Side-chain changes in a minibinder against a bacterial DUF6984 protein

A tryptophan on a strand anchors the binding site on the target, a bacterial DUF6984 domain-containing protein, with hydrophobic neighbours and an acidic cluster close by. All structures and binding effects described here were predicted by computation, not measured.

Target sequence: MELNRKPTNQEVKLITLLLDKSGLSFPDDWYKKLLVCQINDGEMRSLHLFPEGKIIENRSFGEQISEYQFKDSDGVDVIVSLNIDDNGELFELDIWKTNFEKLIQLPD

Starting binder, 67 residues in two helices: SREELIRELAYFQQELETLKQQIEALNVRIAAAGGTDPVLLAQLRALMRAAMETRRNIRRVTRKLAQ

Predicted structure:
């Protein structure tokens, strides 16, 4: 079972990029109280997102608000999606390496 | 019910496996066509979106089963 933690700087940068692409407004300090938990999805490093440090387990997917594509260190395309729950709160950073292998490196 | 969730999970896991096989096959076709065929690339994007949705469904059901 993965422990809830603060996001790394790389994770914050990636979520920031996806928030900017969404065109939606979020507080500038959204990341300061955010907790994350890595999803068990084949080591692709997807994250459950817990805004304001609140660990609430009965949240429902609402919608994908943005996506971004980058190349992993081995040249394989990776698709990243930022999802909100049905209340509009940050819910999930979905990272999918398109050959279904584990992710080598988050973008910097 | 728990039994319904187990059936849903098995359904989505099989769906994801089918999508993996389709994506692998399509990537072979894309490479054979030179990598730039817009029809094949559009098909790949559609399969990728379906796989992302199926992954979300697996997570949803898995979380409910863990409760």

In the starting model, that tryptophan, target W96, met binder I23 from the first helix and M48, A51, M52 and R55 from the second. Each round altered the best design so far and was compared with it, and only predicted improvements were carried forward.

Round 1 made E24K in the first helix, where the glutamate had no steady target contact. Predicted affinity turned out about the same. The lysine reached target F100, while binder R63 lost its hydrogen bond to target H48. A flexible chain resting against the ring probably added little.

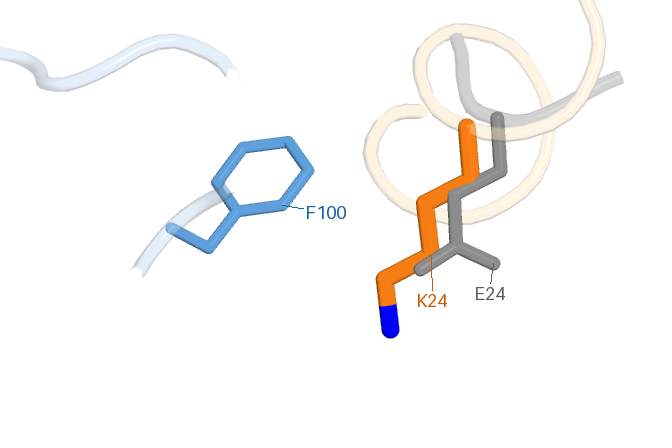
E24K beside target F100, with the old side chain in gray, the new one in orange and the target residue in blue. Throughout, dashed lines are the polar contacts of just the one model drawn; some don't hold up in repeat predictions, and the text doesn't count them.

Round 2 made V39A at a second-helix position that lay clear of the target. With this change, the target was expected to find the binder an essentially unchanged partner. The alanine also stayed out of contact, which likely explains the tolerance, and the bond from binder R63 to target H48 again disappeared.

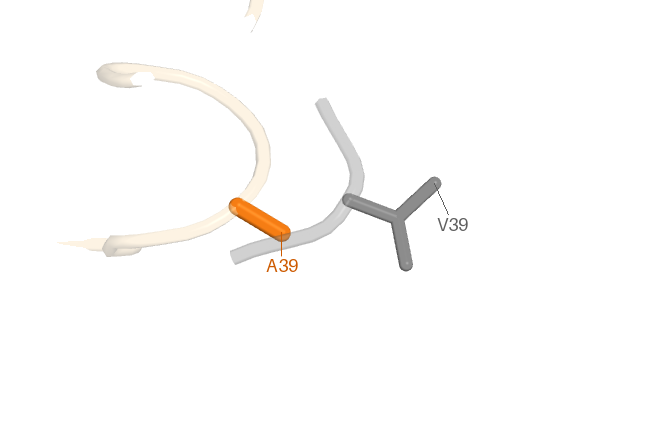
V39A, with no target residue near enough to be drawn.

Round 3 made R63F late in the second helix, replacing the arginine that hydrogen-bonded to target H48. The variant showed much the same predicted binding. The phenylalanine lay against target E57, binder R56 gained contact with target E92, and binder Q67 lost its hydrogen bond to target N58. These exchanges may have cancelled out.

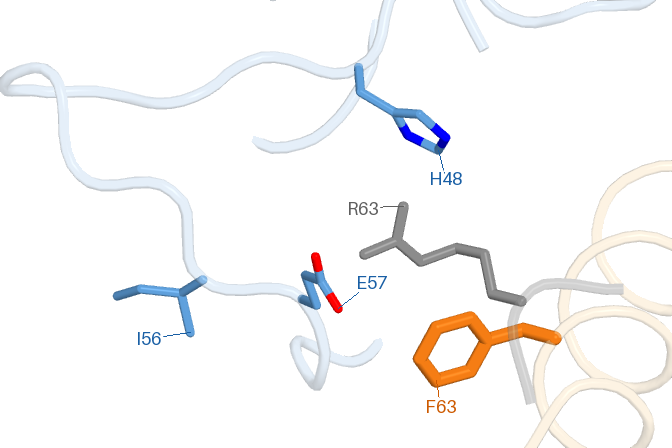
R63F with target H48, I56 and E57.

Round 4 made R59N in the second helix. The arginine had touched target I39, hydrogen-bonded to S46 and formed salt bridges with the acidic cluster of D41, E92 and D94. Computed affinity was roughly maintained. The asparagine only grazed I39, and binder R63 and Q67 lost their hydrogen bonds. Binder R55 traded its bond to the target I95 backbone for one to S46, and binder R56 reached E92, so neighbouring arginines may have compensated.

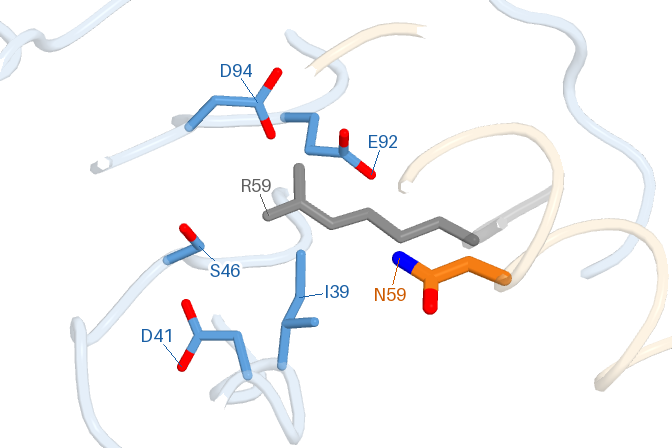
R59N with target I39, D41, S46, E92 and D94.

Round 5 made R56P, at a second-helix arginine that rested on target F61. The prediction was a probable impairment. Proline still touched F61, but binder I23 lost contact with target F100. Because proline lacks the backbone NH needed for helical hydrogen bonding, it probably strained the helix that carried most of the interface.

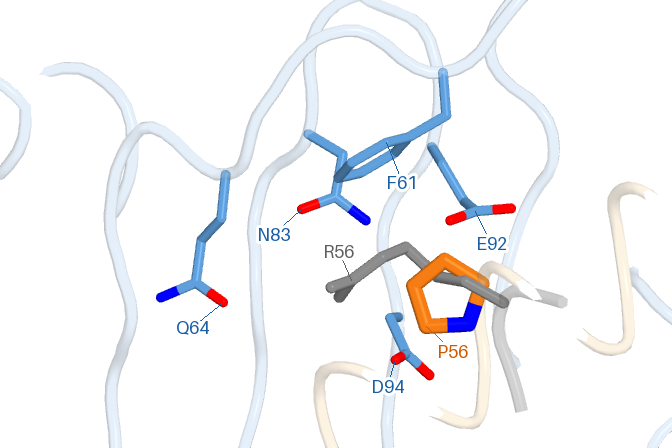
R56P with target F61, Q64, N83, E92 and D94.

Round 6 made Q67Y at the binder's C-terminal residue, which hydrogen-bonded to target N58. The modelled grip was no tighter or looser than before. The tyrosine gave up that bond and merely brushed target E57, suggesting that the tail contributed little.

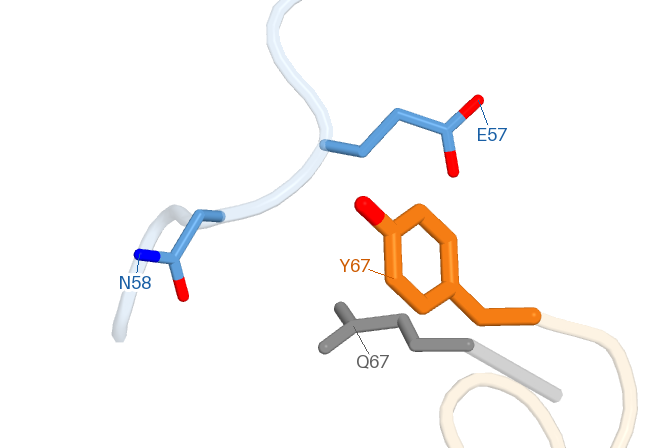
Q67Y with target E57 and N58.

Round 7 made R55L in the second helix. The arginine had formed salt bridges with target D41 and D94, hydrogen-bonded to the I95 backbone and lain against W96. Predicted affinity turned out lower. Leucine kept only the W96 contact, while binder R59 lost its bridge to target E92 and binder I23 parted from target F100. A nonpolar side chain probably left the nearby carboxylates poorly paired.

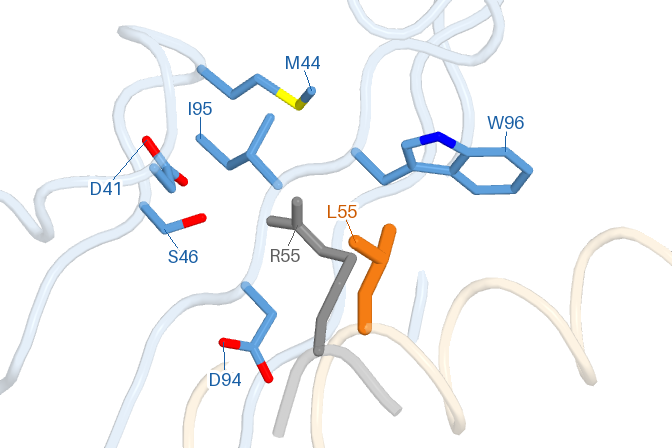
R55L with target D41, D94, I95 and W96.

Round 8 combined R55M, R59N and R63H, replacing second-helix arginines that together engaged the target's acidic cluster, W96 and H48. The target was expected to find this binder a looser partner. The complex could not be placed reliably, so no new contacts could be assigned. Loss of positive charge was a plausible cause, but no single change could be blamed.

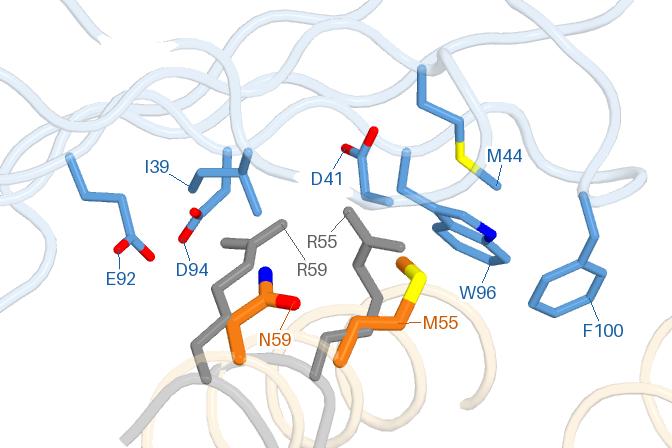
R55M and R59N with target I39, D41, E92, D94 and W96.

Round 9 made M48Y in the second helix, where methionine touched target I79, W96 and T98. The variant showed greatly improved predicted binding and replaced the starting binder as the best design so far. Tyrosine kept those contacts and both pressed against and hydrogen-bonded to target D77, although binder I23 lost contact with target F100. A broad ring tipped with a hydroxyl seemed well suited to a hydrophobic patch with an acidic rim.

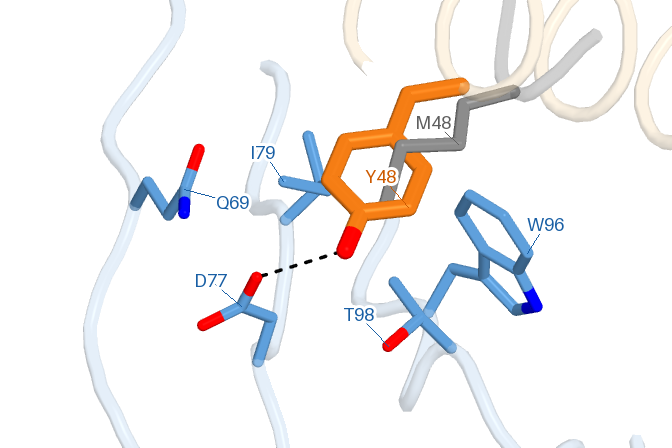
M48Y with target Q69, D77, I79, W96 and T98.

Round 10 made R55K in the design now carrying Y48, replacing the arginine that engaged target D41, D94, I95 and W96. Computed affinity was about maintained. Lysine retained the D94 salt bridge and the W96 contact but lost the others. Set beside the leucine result, this suggested that a positive charge on a long chain mattered more than arginine's full bonding network.

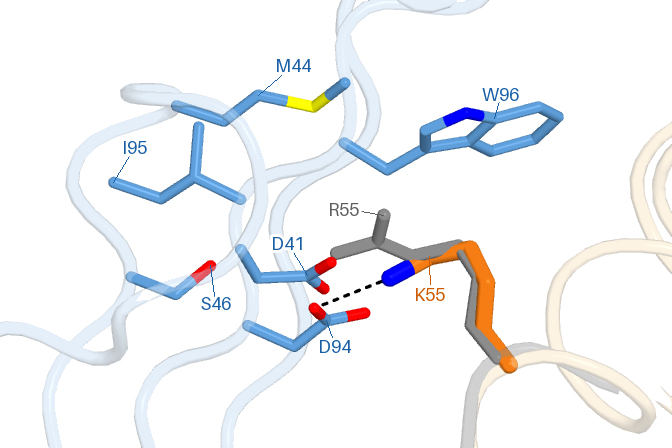
R55K with target D41, D94, I95 and W96.

Round 11 made R59V, at the arginine spanning target I39, S46 and the acidic cluster. The prediction was a large impairment. Valine touched only I39. Lost charge alone seemed an insufficient explanation, since asparagine had been tolerated, albeit in the starting design. Valine's side chain cannot hydrogen-bond and its branching disfavors helices, and either property may have hurt here.

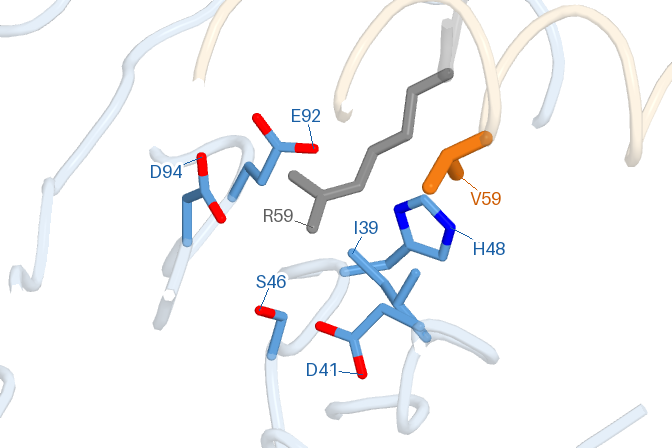
R59V with target I39, D41, S46, E92 and D94.

Round 12 made R59H, replacing the same arginine over the acidic cluster. The modelled grip was about as tight as before. Histidine touched target I39 and hydrogen-bonded to E92. Elsewhere, binder R49 formed a salt bridge with target E67, and binder R55 and Q67 gained hydrogen bonds to target S46 and the E57 backbone, respectively. A polar residue apparently sufficed at position 59 when other contacts adjusted.

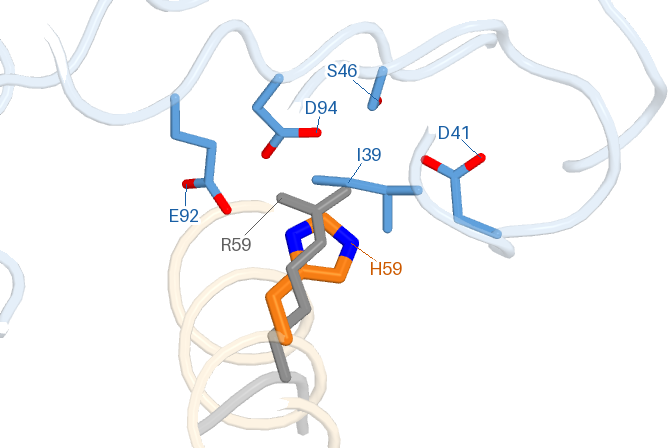
R59H with target I39, D41, S46, E92 and D94.

Round 13 combined A51L, R55M and Q67Y. The second-helix alanine had touched target W96, the arginine had engaged D41, D94, I95 and W96, and the glutamine had bonded to N58. Predicted affinity turned out lower. The binder shifted, placing L51 against target I79 and F100 and M55 against target W96 and F100, with Y67 left free. Binder Y48, R49 and M52 gained contacts with target Q69, E67 and V80, respectively, but binder I23 and Y48 left W96, and R59 lost its packing against target E92. Lost charge at position 55 and crowding at 51 were both plausible causes, and this variant could not separate them.

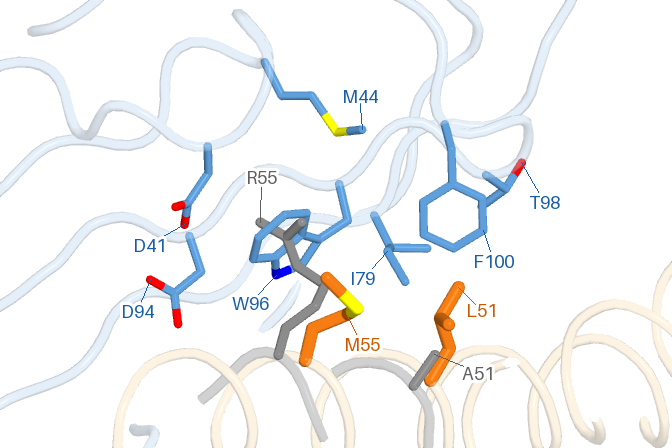
R55M and A51L with target D41, I79, D94, W96 and F100.

Round 14 made Y48L, replacing the tyrosine that bonded to target D77 and covered I79, W96 and T98. The target was expected to find this variant a looser partner. Leucine kept W96 and T98 but reached neither D77 nor I79. New contacts from binder I23 to target F100 and from binder R49 to target E67 apparently did not make up for tyrosine's reach and hydroxyl.

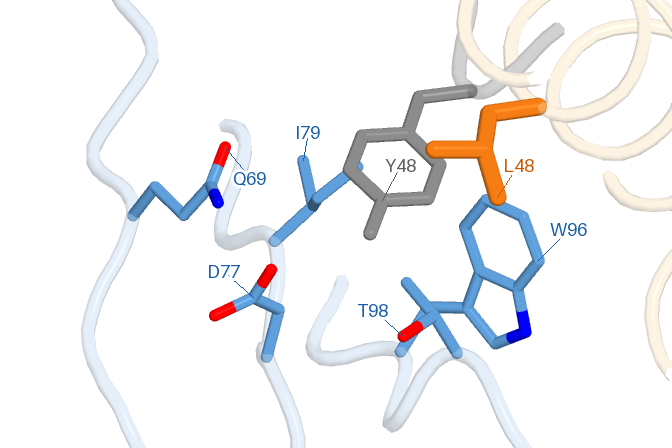
Y48L with target Q69, D77, I79, W96 and T98.

Round 15 made K20R in the first helix, where lysine lay against target F100. The variant showed improved predicted binding, and R20 was carried forward with Y48. Arginine touched the same residue, so the contacts did not explain the gain. Its flat guanidinium group may stack on an aromatic ring better than lysine's tip does.

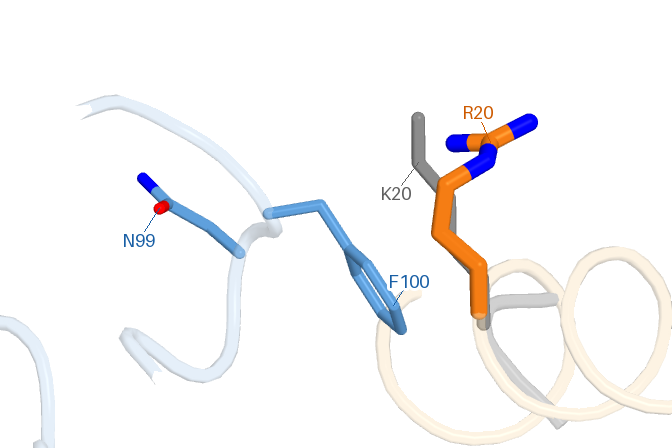
K20R with target N99 and F100.

Round 16 made L16F, a helical turn from binder R20, at a leucine that touched target F100 in the best design so far. Computed affinity decreased. Phenylalanine also touched F100, leaving no evident cause among the contacts. The larger, more rigid ring may have fitted poorly beside R20.

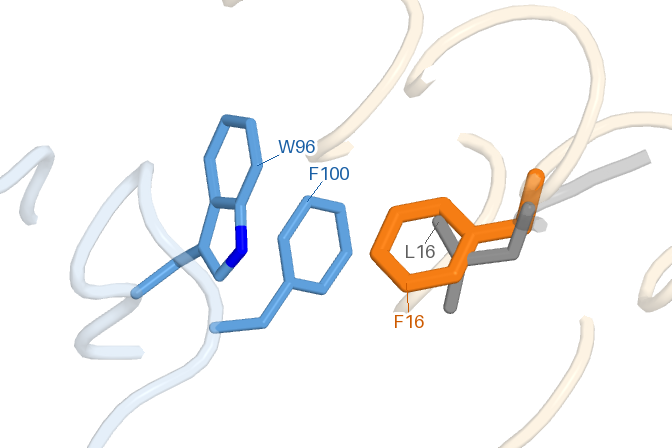
L16F with target W96 and F100.

Round 17 combined L16Q and L26Q in the first helix with R49D in the second. Of the old residues, only L16 steadily touched the target, at F100. The prediction was a probable improvement, and all three changes were kept. Q16 still met F100, whereas Q26 and D49 made no lasting target contact. Binder R45 gained a salt bridge with target E67, and binder M52 lost contact with target D94. D49 might have helped orient R45, and the glutamines might suit exposed positions better than leucines, but none of these changes was tested alone.

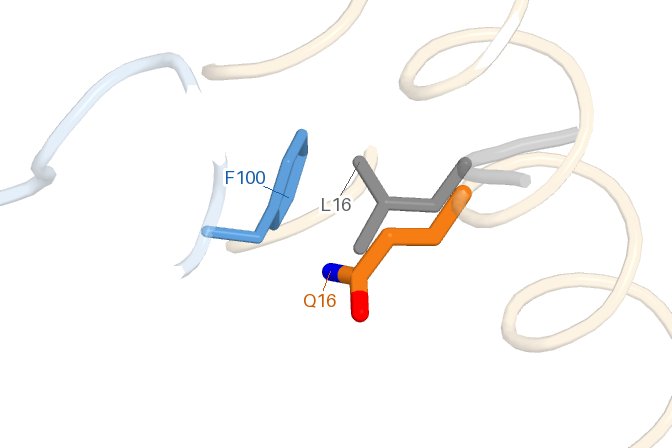
L16Q with target F100.

The best design overall came from round 17 and carried L16Q, K20R, L26Q, M48Y and R49D. It was predicted to bind far better than the starting design, and its interface was modelled with confidence.

Final sequence: SREELIRELAYFQQEQETLRQQIEAQNVRIAAAGGTDPVLLAQLRALYDAAMETRRNIRRVTRKLAQ

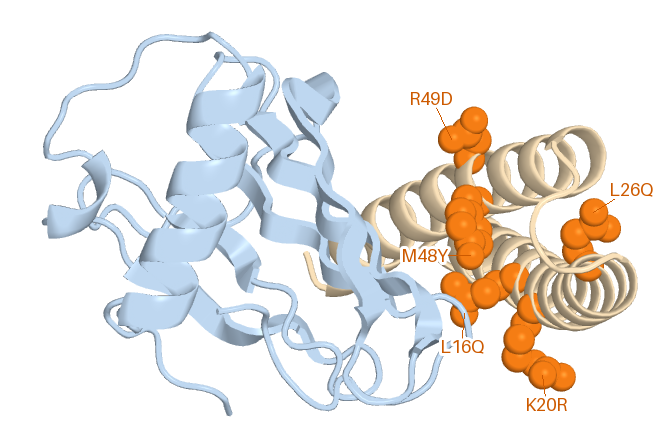
The whole final complex, with the target in pale blue, the binder in pale orange and side chains that differ from the start as orange spheres.

Overall, the predictions favored a binder that covered target W96 while answering the acidic residues around it. Binder I23, A51 and M52 supplied nonpolar contact with the tryptophan. Position 48 did best with tyrosine, which spanned target I79, W96 and T98 and bonded to D77. Position 55 called for a long, positive side chain, either arginine or lysine, facing target D94. At position 59, arginine engaged the acidic cluster most fully, although polar histidine and asparagine were tolerated where tried. Against target F100, arginine was preferred to lysine at position 20, and glutamine at 16 belonged to a favorable combination.

The changes tested singly at binder positions 24, 39, 63 and 67 made little predicted difference. The predictions favored avoiding nonpolar residues at 55 and 59, proline at 56 within the binding helix, leucine in place of tyrosine at 48, and phenylalanine at 16.